Substitutions in a minibinder directed against a bacterial toxin-antitoxin protein

The starting design is a 64-residue minibinder modelled on its target, the cytotoxic translational repressor of a bacterial toxin-antitoxin stability system. Its second strand pairs with the target's N-terminal strand, its helix lies against a target helix, and its N-terminal loop reaches the target loop that follows that helix.

Target sequence: MAIDIVIPNTVLKHLNALPKEVRIKFWEQLERLTRNPRHPSLRHEKLEGTDHWAFSITMHYRATYIRATGAIIITAVGTHQNVLGS

Starting binder sequence: QTHEDWVGRPLEVTIRPDDGALRITLRPVPPEQARVRYIPFPNSSPESLAHLVSLYRRTIEELR

All structures and effects described here come from computational prediction and scoring of the interface, not from measurement. Each design is made from and compared with the reference, the best design so far, which is initially the starting one.

The first design combines Gly8→Glu, Thr25→Lys, Leu26→Trp and Thr59→Tyr. Gly8 has no steady contact, Thr25 hydrogen-bonds to target Asp4, Leu26 meets target Ile3 and Thr34, and Thr59 engages target Glu31 and Arg35. The combination scores far below the reference. Lys25 forms a salt bridge with target Asp4, but Trp26 loses the backbone hydrogen bond to target Ile3, and Tyr59 the bond to target Glu31. Disturbed strand pairing may contribute, although no single substitution can be blamed.

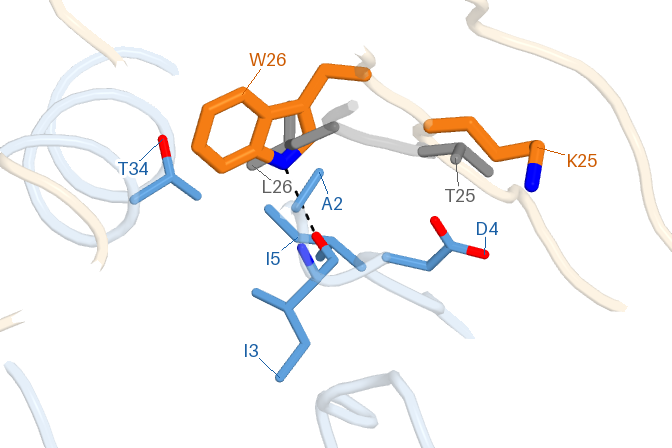
Leu26→Trp and Thr25→Lys beside target Ile3, Asp4 and Thr34, with old side chains gray, new ones orange and target residues blue. Here and below, any dashes link polar atoms that lie close in one sampled model; some don't hold up in repeat predictions, and the text doesn't count them.

Tyr56→Asn replaces a helix residue that rests against target Glu31 and hydrogen-bonds to target Thr34. The calculation disfavors it. Asn56 only grazes target Trp27, the binder shifts, and its Glu4 loses contact with target Pro37 and Arg38. A large side chain here probably helps seat the helix.

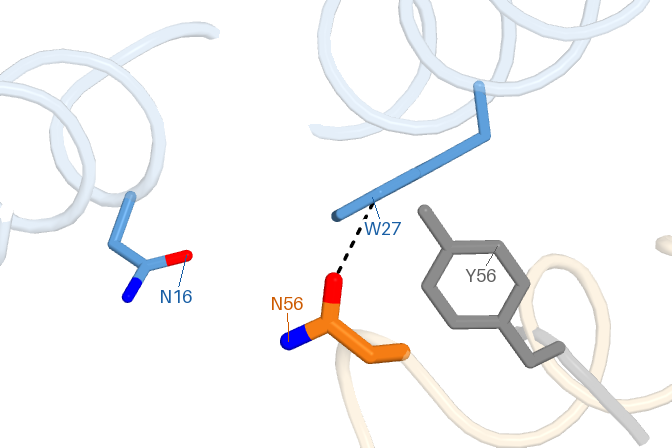
Tyr56→Asn with target Asn16 and Trp27, the old binder superimposed on the new pose.

In the N-terminal loop, Val7→Pro alters a residue that lightly brushes target Thr34, Arg35 and Pro37. The design scores about level with the reference and is not kept. Pro7 has no steady contact, and the salt bridge from binder Glu4 to target Arg38 disappears, suggesting that neither interaction contributes much.

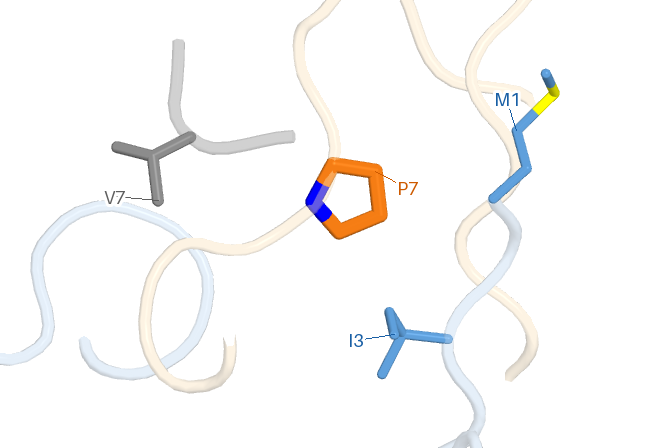
Val7→Pro with target Met1 and Ile3, the old binder superimposed on the new pose.

Leu26→Gly removes the side chain from a strand residue that pairs with the backbone of target Ile3 and lies against target Ile3 and Thr34. This is expected to reduce affinity. Gly26 keeps only faint contact with target Ala2 and Ile3, and the backbone bond is lost. Glycine buries little surface and forms strands poorly, which probably loosens this end of the pairing.

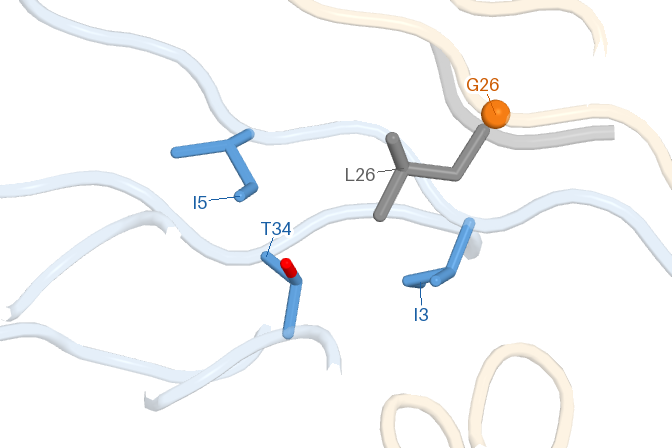
Leu26→Gly beside target Ile3, Ile5 and Thr34.

Glu4→Asp shortens the loop residue that touches target Pro37 and forms a salt bridge with target Arg38. Predicted affinity is essentially unchanged, and the reference stands. The aspartate hardly reaches target Pro37 and makes no salt bridge, again implying that this ion pair is dispensable.

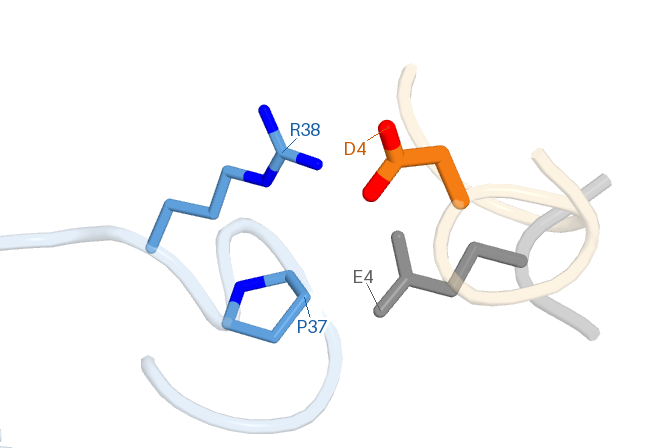
Glu4→Asp beside target Pro37 and Arg38.

On the binder helix, Ser48→Asp changes a small residue lying against target Trp27. The design scores above the reference and replaces it. Asp48 keeps that contact, adds a hydrogen bond to the tryptophan and forms a salt bridge with target Arg23. A carboxylate appears well suited to a site where an indole NH and a positive charge lie close together.

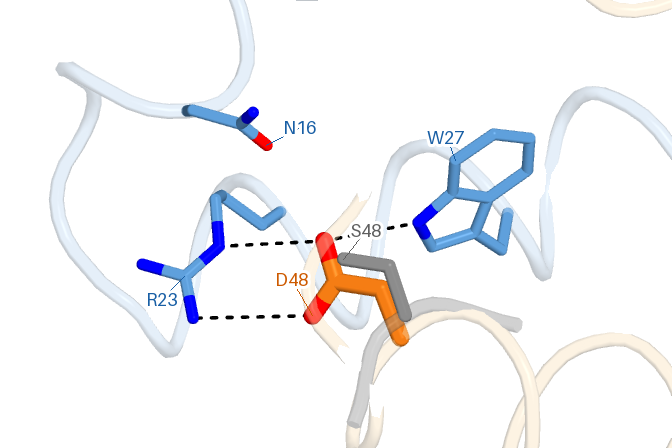
Ser48→Asp with target Asn16, Arg23 and Trp27.

Leu52→Ile, one helical turn along, modifies another neighbor of target Trp27. The calculation has no clear preference, so leucine stays. Ile52 contacts the same ring while contacts elsewhere are both gained and lost, and either aliphatic shape seems adequate.

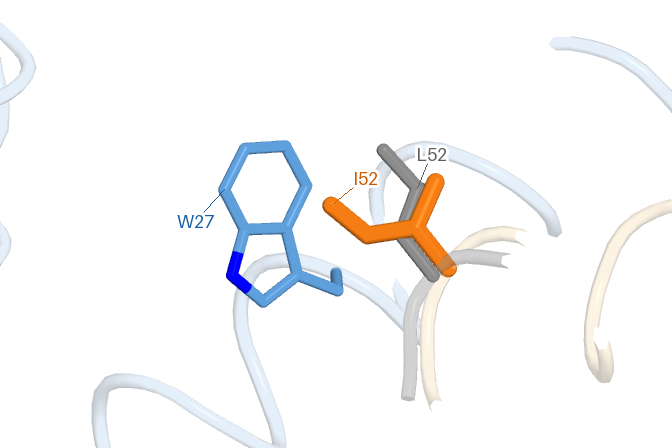
Leu52→Ile beside target Trp27.

Leu26→Tyr puts an aromatic ring at the strand position that contacts target Ile3 and Thr34. It scores below the reference. Tyr26 lies against target Ile5 instead and lacks the backbone bond to target Ile3. Tryptophan and glycine also lose that bond, so the pairing seems to need a side chain of intermediate size.

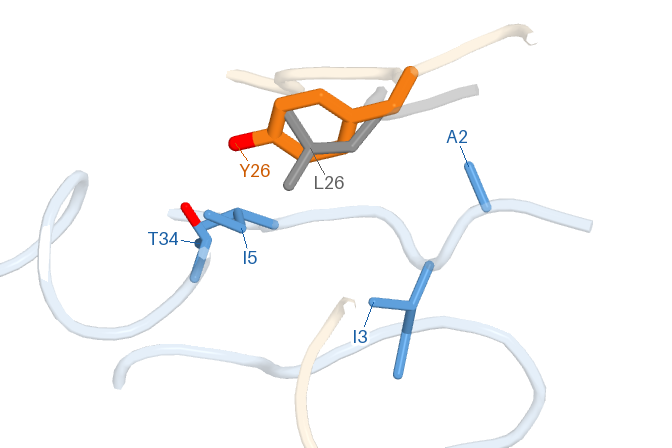
Leu26→Tyr with target Ala2, Ile3, Ile5 and Thr34.

Phe41→Asp and Ser44→Phe lie in the loop before the binder helix, where Phe41 skims target Leu12 and Ser44 has no steady partner. The pair is expected to enhance affinity, and both substitutions join Asp48 in the reference. Asp41 makes no lasting contact, whereas Phe44 settles against target Trp27. Covering more of the indole is a plausible cause, though the two changes are not tested separately.

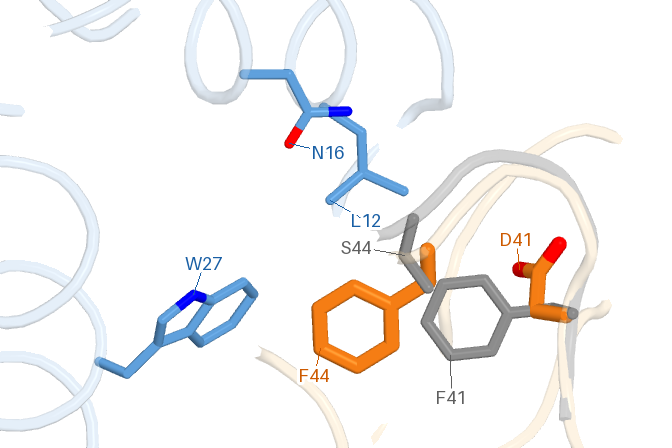
Ser44→Phe and Phe41→Asp with target Leu12, Asn16 and Trp27.

Phe44→Lys and Leu55→Phe alter two residues that contact target Trp27, with Leu55 also meeting target Glu28 and Glu31 from the helix. This design is disfavored by the calculation. Lys44 leaves the tryptophan and only just reaches target Asn9, while Phe55 keeps the leucine's partners and adds target Ile24. Loss of nonpolar cover at position 44 may be responsible, but a cost from the bulkier Phe55 cannot be excluded.

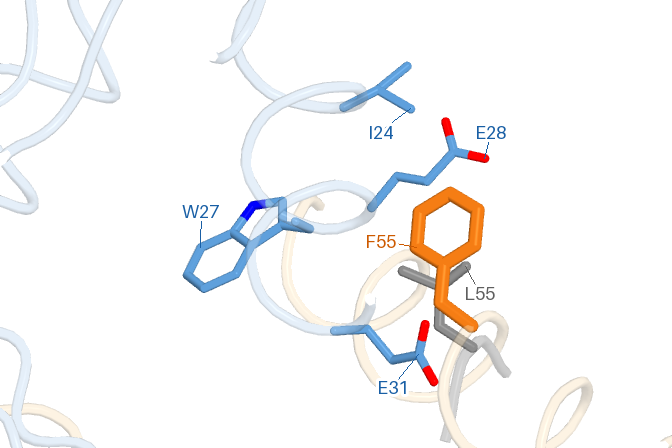
Leu55→Phe with target Ile24, Trp27, Glu28 and Glu31.

The loop substitutions His3→Phe, Val7→Ile, Gly20→Tyr and Asn43→Thr are made together. His3 touches target Ile3 and hydrogen-bonds to target Arg67, Val7 lies loosely near target Pro37, and Gly20 and Asn43 both contact target Asn9. Predicted affinity falls. Phe3 meets target Ile3, Leu33, Pro37 and Ile72, Ile7 reaches target Pro37, and Tyr20 retains the backbone bond to target Asn9. Thr43 disengages, however, and binder Trp6 loses target Thr34. With gains and losses mixed, the contacts do not clearly explain the result.

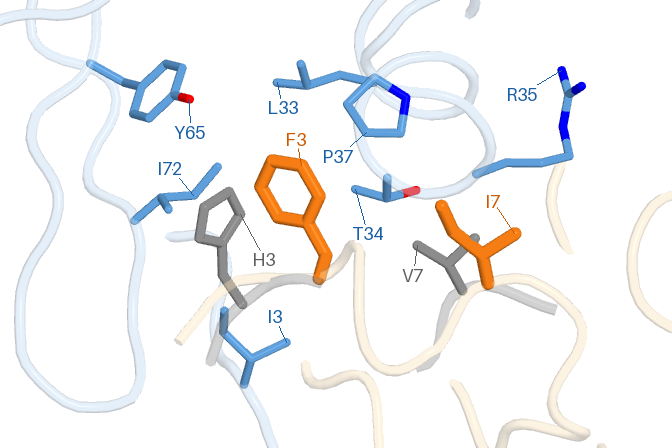
His3→Phe and Val7→Ile with target Ile3, Leu33, Pro37 and Ile72.

Another design carries Asp5→Gly, Ala21→Glu, Arg23→Glu and Tyr56→Arg. Asp5 and Ala21 make only marginal contacts, binder Arg23 forms a salt bridge with target Asp4, and Tyr56 engages target Glu31 and Thr34. It scores far below the reference. The binder cannot be placed reliably, so no new contacts can be assigned. Repulsion between Glu23 and target Asp4, and loss of the ring at position 56, are possible causes.

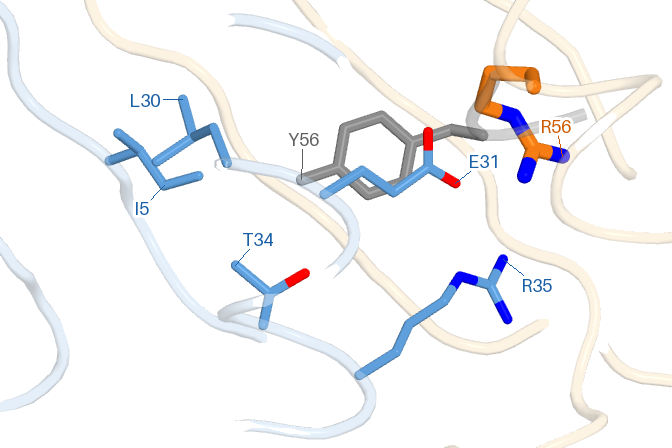
Tyr56→Arg with target Ile5, Leu30, Glu31, Thr34 and Arg35.

His3→Leu, Asn43→His, Phe44→Met and Tyr56→Phe are introduced together. In the reference, His3 contacts target Ile3 and Arg67, Asn43 target Asn9, Phe44 target Trp27, and Tyr56 target Glu31 and Thr34. The calculation favors the set, and all four are carried forward. Leu3 lies against target Ile3 and Leu33, and His43 keeps target Asn9 while adding a backbone-mediated hydrogen bond to target Asn16. Met44 still covers target Trp27, and Phe56 still rests on target Glu31. The gain cannot be apportioned, but neither a ring at 44 nor a hydroxyl at 56 appears essential.

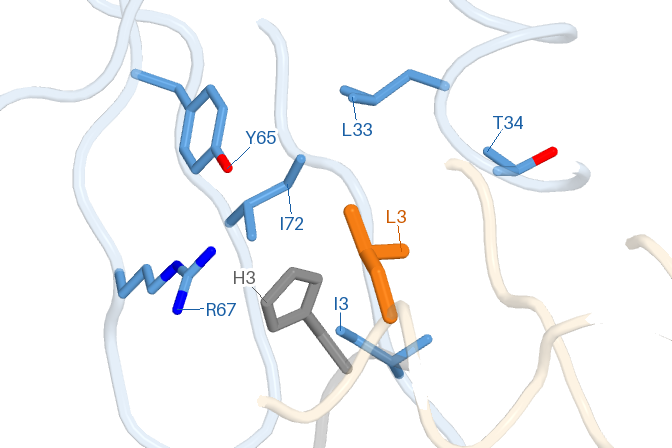
His3→Leu with target Ile3, Leu33, Arg67 and Ile72.

Leu22→Gln and Leu26→Ile affect the pairing strand, where the Leu22 side chain contacts target Ile7 and Trp27 and that of Leu26 contacts target Thr34. Together they are expected to reduce affinity. Both backbone bonds survive and Ile26 keeps the leucine's contacts, but Gln22 loses both nonpolar partners. A polar amide in that hydrophobic site is the likelier cause, though it is not isolated.

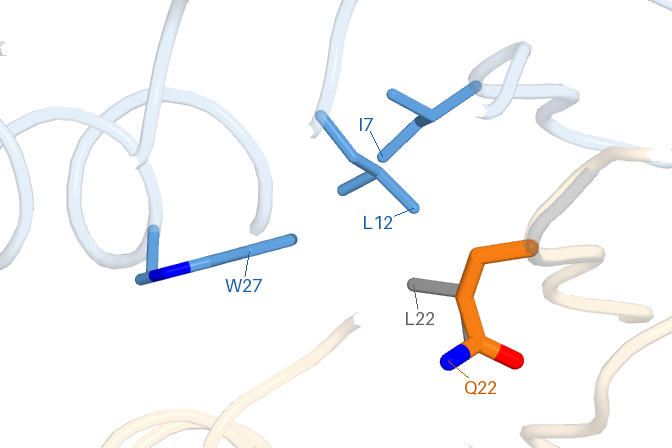
Leu22→Gln with target Ile7, Leu12 and Trp27.

Ala21→Thr enlarges a strand residue that only skirts target Val6 through Asn9. The result is on a par with the reference, which retains alanine. Thr21 makes fuller contact with target Val6 and Pro8, but covering this surface apparently adds little.

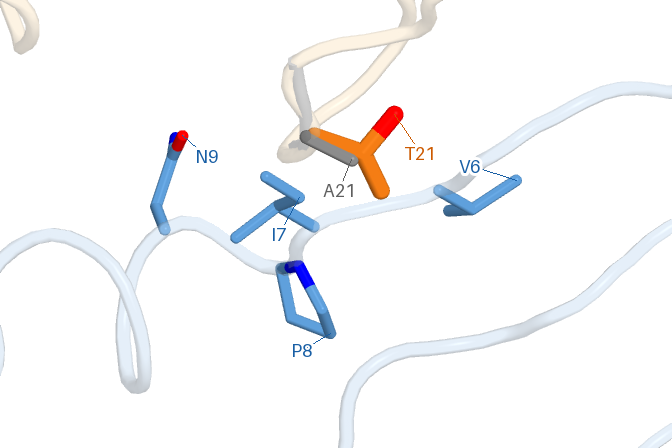
Ala21→Thr beside target Val6, Ile7, Pro8 and Asn9.

Ala21→Phe, Leu22→Phe, Leu52→Arg and Thr59→Gly span the strand and helix. Ala21 is peripheral, Leu22 touches target Ile7 and Trp27, Leu52 touches the same tryptophan, and Thr59 hydrogen-bonds to target Glu31 and Arg35. The calculation strongly disfavors this design. Phe21 covers target Val6 and Pro8, Phe22 adds target Leu12, and Arg52 stays on target Trp27, but Gly59 loses its hydrogen bonds and binder Gly20 its bond to target Asn9. A partly buried charge, a helix-weakening glycine or crowding along the strand could each contribute.

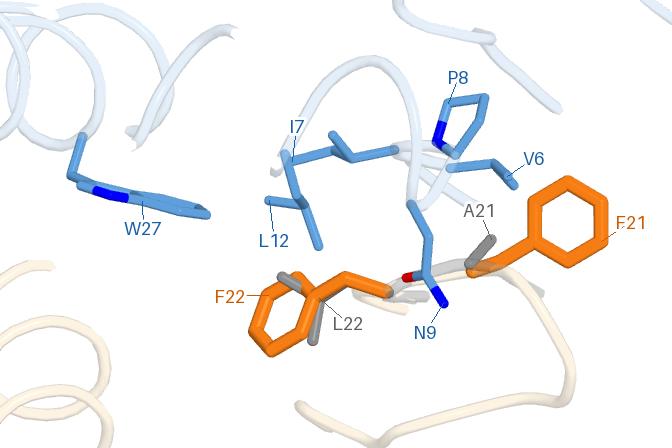
Leu22→Phe and Ala21→Phe with target Val6, Ile7, Pro8, Leu12 and Trp27.

Trp6→Leu trims a loop residue that spreads over target Met1, Ala2 and Ile3. It scores above the reference and is retained. Leu6 contacts only target Ile3, which binder Leu3 no longer touches, while binder Leu26 gains target Ile5 and binder Pro28 gains target Met1. The smaller side chain may let the binder strand settle more closely against the target's N-terminus.

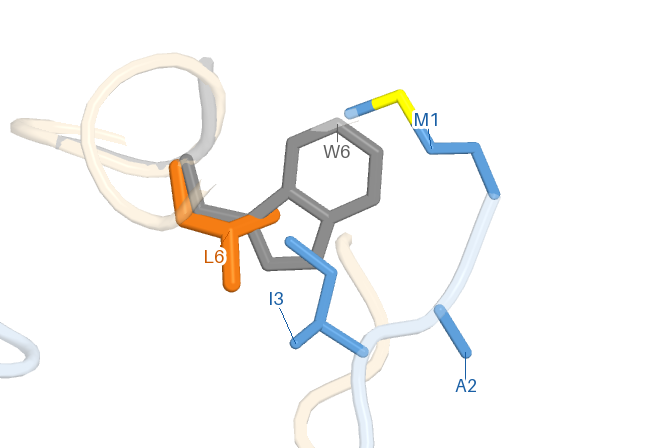
Trp6→Leu beside target Met1, Ala2 and Ile3.

This design is the best of the series, scoring far above the start with a confidently predicted interface. It carries His3→Leu, Trp6→Leu, Phe41→Asp, Asn43→His, Ser44→Met, Ser48→Asp and Tyr56→Phe.

Final binder sequence: QTLEDLVGRPLEVTIRPDDGALRITLRPVPPEQARVRYIPDPHMSPEDLAHLVSLFRRTIEELR

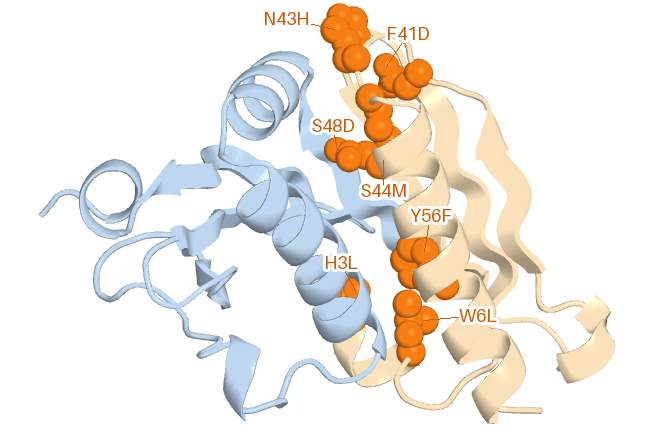
The whole final complex, with the target pale blue, the binder pale orange and side chains that differ from the start as orange spheres.

Against this target, the predictions favor a binder that pairs with the N-terminal strand through backbone hydrogen bonds at binder positions 20, 22, 24 and 26, with medium-sized aliphatic side chains such as leucine at 22 and 26. They also favor nonpolar cover around target Trp27, supplied by binder positions 22, 44, 52 and 55, with methionine or phenylalanine at 44 and leucine or isoleucine at 52. The clearest individual gains come from aspartate at 48, which engages target Arg23 and Trp27, and from leucine in place of tryptophan at 6. An aromatic ring at 56 appears to support the helix against target Glu31.

The predictions argue against glycine or a large aromatic residue at binder position 26 and against asparagine at 56. With less certainty, because the substitutions occur in combination, they disfavor polar or charged residues at 22, 44 and 52, charge reversal at 23 and replacement of Thr59. The salt bridge to target Arg38 and extra contact at binder position 21 make little computed difference, so added contacts seem to matter less than intact strand pairing and suitable chemistry around target Trp27.